Mutating a nanobody against 7,8-dihydroneopterin aldolase

The target was 7,8-dihydroneopterin aldolase from Alphaproteobacteria: MNKSETIIQQVFLKDFEVICSIGVHKHEKKRPQKLLLNLELNVENIPSFGDKLEFAVCYEEIANKIRSIASRGHMNLIETFAERIVSCCEEDPRIKRIKIVIEKPGVIKGALSAGVTISRDVNQN

The starting nanobody, numbered sequentially along its chain, was: QVQLQESGGGLVQPGGSLRLSCSASGSFGSVIEKGWYRQALGKQRELVANIFGAGRTGYIDSVKGRFTISRDNAKNMVYLQMNSLKPEDTAVYFCNAGAFGSPDPFVFEDYWGQGTQVTVSS

A model of the two together, with the target as the first chain:
Amino acid sequence: MNKSETIIQQVFLKDFEVICSIGVHKHEKKRPQKLLLNLELNVENIPSFGDKLEFAVCYEEIANKIRSIASRGHMNLIETFAERIVSCCEEDPRIKRIKIVIEKPGVIKGALSAGVTISRDVNQN
Amino acid sequence: QVQLQESGGGLVQPGGSLRLSCSASGSFGSVIEKGWYRQALGKQRELVANIFGAGRTGYIDSVKGRFTISRDNAKNMVYLQMNSLKPEDTAVYFCNAGAFGSPDPFVFEDYWGQGTQVTVSS
Repeated sequence: MNKSETIIQQVFLKDFEVICSIGVHKHEKKRPQKLLLNLELNVENIPSFGDKLEFAVCYEEIANKIRSIASRGHMNLIETFAERIVSCCEEDPRIKRIKIVIEKPGVIKGALSAGVTISRDVNQN
Repeated sequence: QVQLQESGGGLVQPGGSLRLSCSASGSFGSVIEKGWYRQALGKQRELVANIFGAGRTGYIDSVKGRFTISRDNAKNMVYLQMNSLKPEDTAVYFCNAGAFGSPDPFVFEDYWGQGTQVTVSS
């Protein structure tokens, strides 16, 4: 098959700190806490000729949307936050895989952090 | 402006079934999540079921296996099929949508219906 060459890129946010009202405990419902996010998106693009790689998956837009999700109302579970982020990213059909790690630093004695990882294939033809 | 309207509530006997519908009017931006919440008398509103943009669903433990959330994106509808109803399911049920793009495409907003009463009498 001689398709146009498709580039597989990884677009990422590393150690992205987000302030979020999240958790089931009463003290968590009263004040926001810092979360640490690591997001990796595997993106299939058709390269443009010239000096541009594909900027069409904009990590700045994604970061802004994540902050907005985090700032709206209280979420009980980190999984809810993760699912909302995944849904936000899935809107772009070029994104084929999403990995997100969300951590609560310092909430468990003796551990640097506790959290969840979601890895998912999306927009599969 | 976006408006959500629930229908399908009512009075049923224990073990009965109801199907709730939620219609949306107006234009959403990017819809991230739709869901059903309920509020029993004297209690806080709680999530019952949700469905995300790619079709993934979630349920609270007390309704798993009895309730099914579904949607029709072309018609801007979300549904809750409620089977094997119990008196403890008695509550006002609210439709919810979380979306970007109204009015600012980078601002996430929650939208709520006015609620529909479900009463399961013993």

All structures here were computed rather than measured, so every effect on binding is a prediction.

1. The thing to know about I32T is that it left the predicted interaction about the same. In the binder's CDR1, Ile32 had rested against target Arg84, Ser87 and Cys88. The smaller, more polar threonine kept a backbone hydrogen bond to Ser87 but leaned on target Glu91 instead. Elsewhere, binder Tyr37 gained a hydrogen bond to Arg84, while binder Gly53 lost its bond to Ser87 and binder Phe108 left target Ile69. Gains and losses may have balanced, and the starting design remained the baseline.

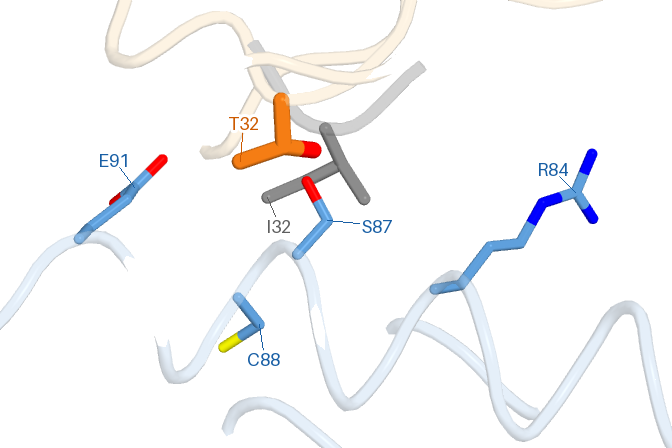
I32T is shown with the old side chain in gray, the new one in orange, and target Arg84, Ser87, Cys88 and Glu91 in blue. Here and below, any dashes link polar atoms that lie close in one sampled model; the description keeps to bonds found in a majority of the models.

2. Within the binder, the G53S mutation did not appreciably alter predicted affinity. Gly53, in CDR2, had made a backbone hydrogen bond to target Ser87, which the serine only brushed. That bond seemed dispensable on its own, and the baseline stayed.

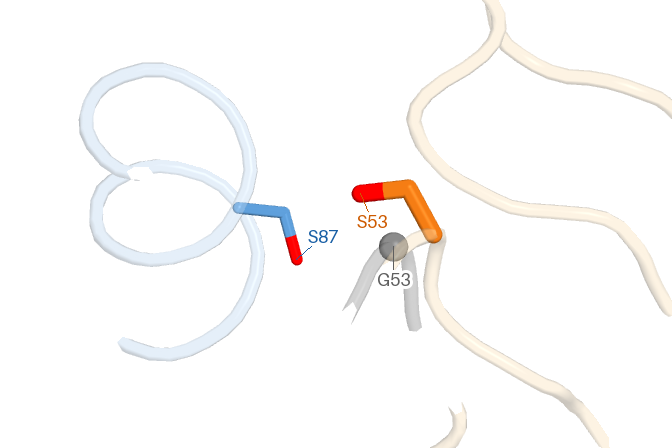
G53S is shown beside target Ser87.

3. The outcome of F100Y was a less stable predicted complex, and it was dropped. Phe100, in CDR3, had lain against target Lys65 and Ile69, but the variant could not be placed reliably. Tyrosine adds only a hydroxyl, which may have been unwelcome beside the hydrocarbon of those side chains.

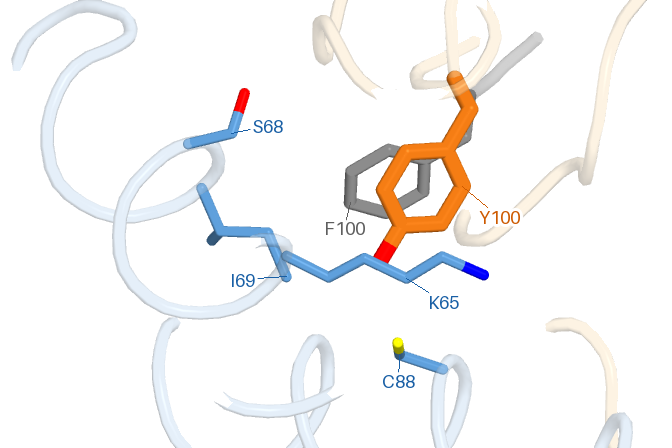
F100Y is laid onto the earlier design's pose, with target Lys65, Ser68, Ile69 and Cys88.

4. The thing to know about F52W/G53L/F100M is that it weakened the modelled interaction. In CDR2, Trp52 met target Glu83 and Arg84 as phenylalanine had, while Leu53 kept the backbone bond to target Ser87 and reached target Glu90 and Glu91. Binder Met100 still touched target Lys65 and Ile69. The contacts therefore did not explain the decline, and the baseline stood.

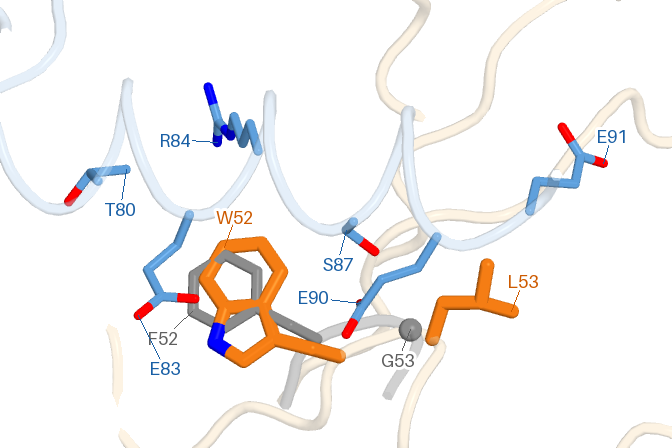
F52W/G53L is shown with target Glu83, Arg84, Ser87, Glu90 and Glu91.

5. Within the binder, I32L/E33P/F100W greatly decreased predicted affinity and was discarded. It changed the residues lying against target Cys88 and Ile69, and removed the salt bridge from CDR1's Glu33 to target Arg84. No dependable arrangement emerged. The lost charge, proline's backbone restriction and tryptophan's bulk were all plausible causes.

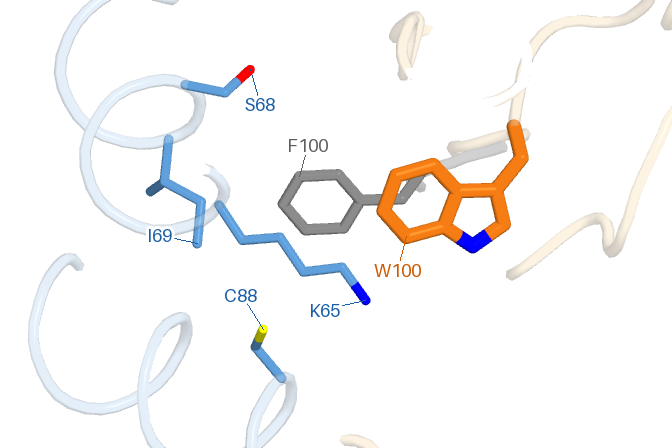
F100W is overlaid on the earlier design's pose, near target Lys65, Ser68, Ile69 and Cys88.

6. The outcome of F108D was a strongly destabilized predicted complex, so the baseline was kept. Phe108, in CDR3, had nestled against target Ser68, Ile69 and Arg72, with a backbone hydrogen bond to Ser68. With aspartate, the binder's position became uncertain. A small charged group apparently could not replace the ring's broad nonpolar surface, even with an arginine nearby.

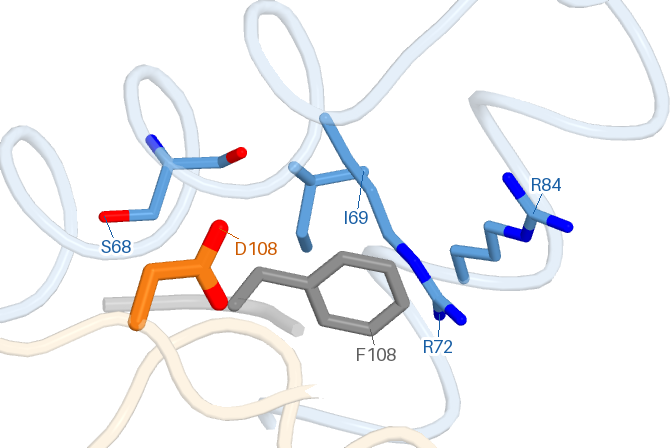
F108D is shown with target Ser68, Ile69, Arg72 and Arg84.

7. The thing to know about F52Q/R56I is that it sharply weakened the predicted interaction. In CDR2, Phe52 had covered target Glu83 and Arg84, and Arg56 had formed a salt bridge with Glu83 while lying against target Arg120. The variant had no trustworthy placement and was dropped. Any relief from separating two positive charges was probably outweighed by losing the ring, the salt bridge or both.

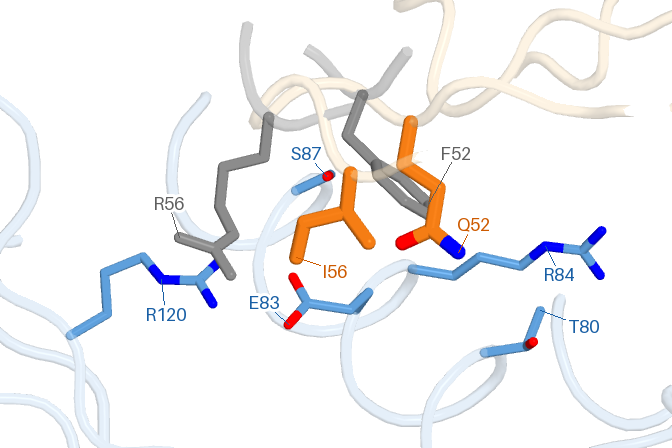
F52Q/R56I is shown with target Thr80, Glu83, Arg84, Ser87 and Arg120.

8. Within the binder, the G98L mutation increased predicted affinity and entered the baseline. Gly98, in CDR3, had made no steady target contact, and leucine only grazed target Arg84. Binder Ala54 gained a backbone hydrogen bond to target Ser87, while binder Phe108 lost its own to target Ser68. So little direct contact suggested an indirect benefit, perhaps from filling space or restraining the loop where glycine had left it flexible.

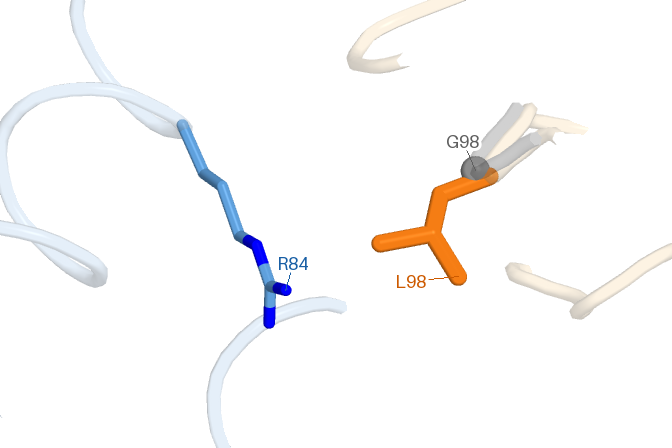
G98L is shown beside target Arg84.

9. The outcome of F52Y/P105K was essentially unchanged predicted stability, and the pair was not adopted. In CDR3, Pro105 had only skimmed target Lys65, whereas lysine formed a salt bridge with target Glu61. Binder Tyr52 held target Glu83 but gave up Thr80 and Arg84. A backbone bond to target Ser87 passed from binder Ala54 to Ile32, and binder Phe100 left target Cys88. The new charge pair may have offset the lost packing.

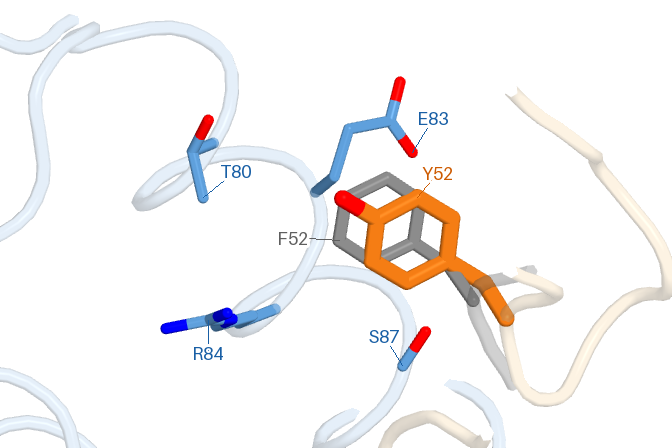
F52Y is shown with target Thr80, Glu83, Arg84 and Ser87.

10. The thing to know about A54G/P105K/D110G is that it strengthened the predicted interaction and became the baseline. Binder Lys105 again paired with target Glu61. In CDR2, Gly54 made a backbone hydrogen bond to target Glu90, replacing alanine's to target Ser87, which binder Ile32 took up. In CDR3, Gly110 surrendered aspartate's salt bridge with target Arg72. Binder Phe108 also lost a backbone bond to Arg72, and binder Phe52 and Phe100 left target Thr80 and Cys88, respectively. The links to the two glutamates may have outweighed these losses, but no single mutation could be credited.

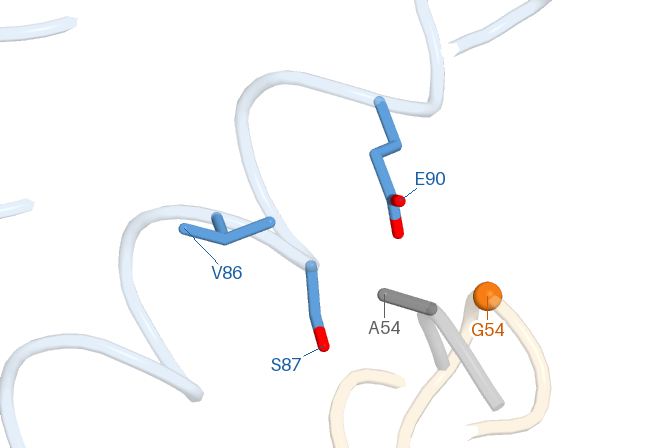
A54G is shown with target Val86, Ser87 and Glu90.

11. Within the binder, E33W/F106Y/F108D cut predicted affinity severely and was set aside. Binder Glu33 had paired with target Arg84, and CDR3's Phe106 had lain along target Glu61, Asn64 and Lys65. The new contacts could not be determined reliably. Since F108D had been very damaging alone, losing that ring may have sufficed, leaving the other two mutations hard to judge.

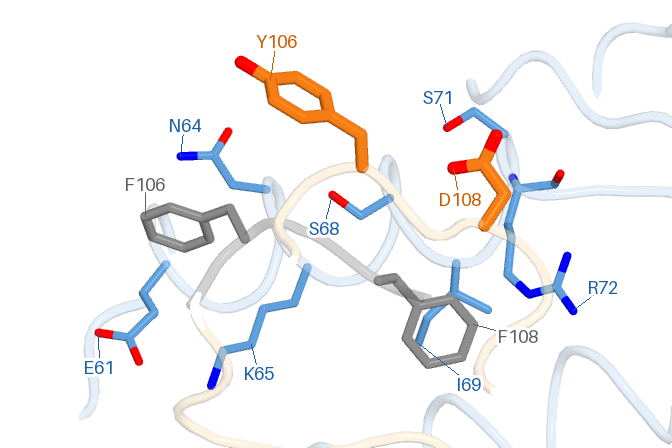
F106Y/F108D is laid onto the earlier design's pose, with target Glu61, Asn64, Lys65, Ser68, Ile69 and Arg72.

12. The outcome of G101N/P103E was a more stable predicted complex, and both mutations were carried forward. Neither CDR3 position touched the target steadily, before or after, although binder Lys105 gained contact with target Lys65. Replacing a glycine and a proline could have changed the loop's preferred shape, but the contacts explained little of the gain.

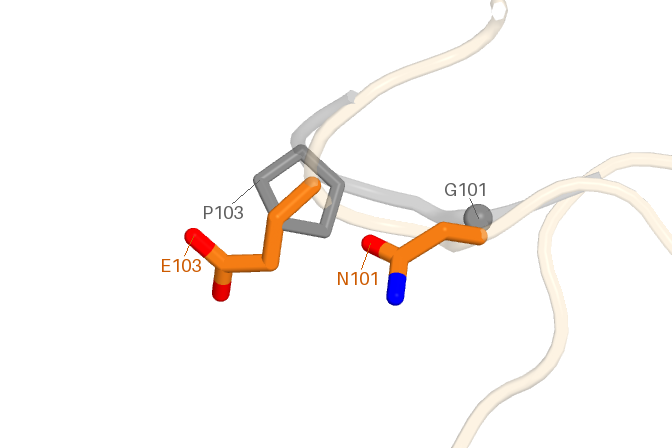
G101N/P103E is shown with no target residue close enough to draw.

13. The thing to know about E109D is that it left the modelled interaction much as it was. At this CDR3 position, either acid made only glancing contact with target Arg72, so the shorter side chain probably had little to lose. Binder Arg56 slipped off target Val86 without evident cost. The baseline kept glutamate.

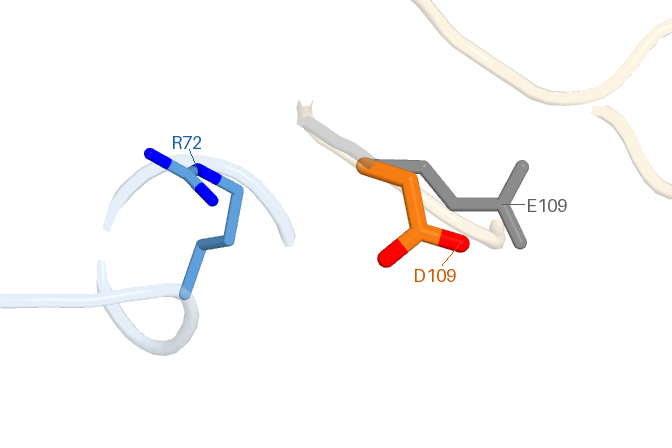
E109D is shown beside target Arg72.

14. Within the binder, F52H/F100Y greatly decreased predicted affinity and was not kept. Binder His52 retained target Glu83 but lost Arg84. Binder Tyr100 stayed against target Lys65 and hydrogen-bonded to its backbone, but left target Ile69. The bond from binder Gly53 to target Ser87 also went, as did the contact of binder Arg56 with target Val86. Together with variant 3, this suggested that a new polar bond was a poor exchange for phenylalanine's packing, though histidine's share remained unknown.

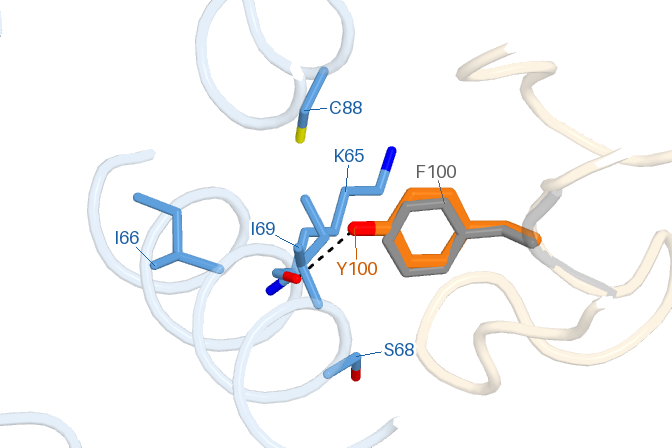
F100Y is shown with target Lys65, Ile66, Ser68, Ile69 and Cys88.

15. The outcome of E33W/F52R/R56I was a far less stable predicted complex, and the baseline held. The mutations removed the salt bridges from binder Glu33 to target Arg84 and from binder Arg56 to target Glu83 and Glu90. They also put a positive charge where binder Phe52 had met Arg84. No credible binding geometry resulted, so disrupted charge pairing was only a likely explanation.

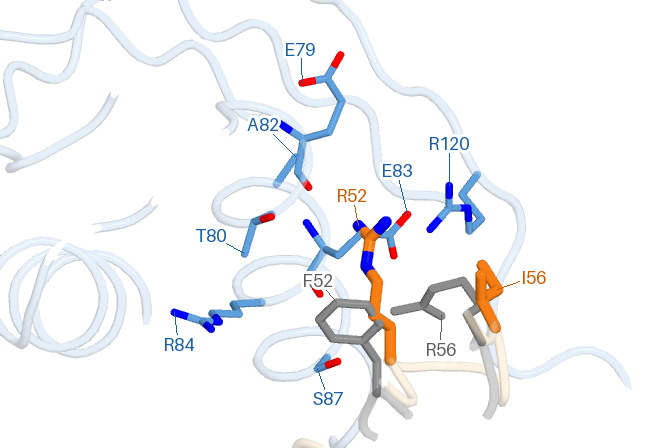
F52R/R56I is overlaid on the earlier design's pose, near target Thr80, Glu83, Arg84, Ser87 and Arg120.

16. The thing to know about R56I/F106S is that it weakened the predicted interaction and was dropped. Binder Ile56 still touched target Glu83 but lacked arginine's salt bridges and its reach to target Val86 and Arg120. Binder Ser106 kept the backbone bond to target Ser68 but lost the ring's contacts with target Glu61, Asn64 and Lys65. Binder Lys105 also parted from Glu61, and binder Leu98 from target Arg72. A regained backbone bond from binder Phe108 to Ser68 apparently could not make up for these losses.

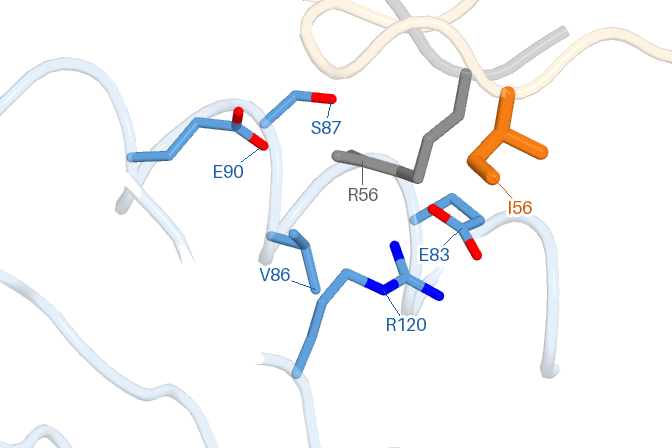
R56I is shown with target Glu83, Val86, Ser87, Glu90 and Arg120.

The best design was variant 12, which carried A54G/G98L/G101N/P103E/P105K/D110G. It had a confidently modelled interface and was predicted to bind far better than the start.

Its sequence was: QVQLQESGGGLVQPGGSLRLSCSASGSFGSVIEKGWYRQALGKQRELVANIFGGGRTGYIDSVKGRFTISRDNAKNMVYLQMNSLKPEDTAVYFCNALAFNSEDKFVFEGYWGQGTQVTVSS

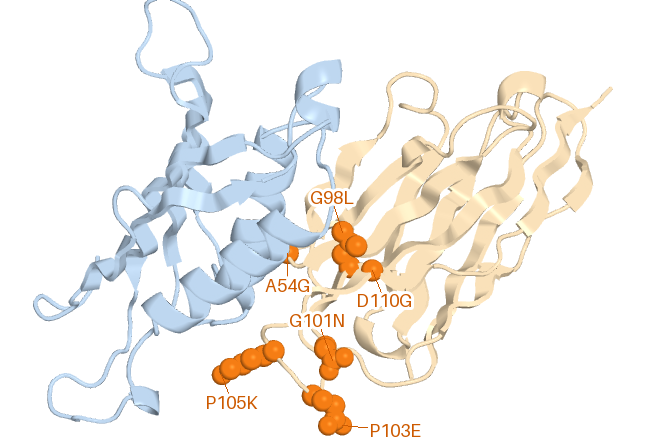
The whole final complex is shown with the target in pale blue, the binder in pale orange, and the side chains that differ from the start as orange spheres.

On this mostly helical site, the predictions favored nonpolar rings flanked by matching charges. In the binder's CDR3, Phe100, Phe106 and Phe108 covered the target stretch from Glu61 to Arg72, with single mutations supporting phenylalanine at positions 100 and 108. On the target stretch from Glu83 to Cys88, the favored binder residues were aliphatic Ile32, though threonine was tolerated, and aromatic Phe52.

Around that core, the favored design paired binder Glu33 with target Arg84, binder Arg56 with target Glu83 and Glu90, and binder Lys105 with target Glu61, although these positions were only ever mutated alongside others. Backbone hydrogen bonds reached target Ser68, Ser87 and Glu90. The predictions also rewarded binder Leu98 and the Asn101/Glu103 pair, despite little or no direct contact when introduced. They argued against aspartate at binder position 108, tyrosine at position 100, and combinations that stripped away the salt bridges of binder Glu33 or Arg56.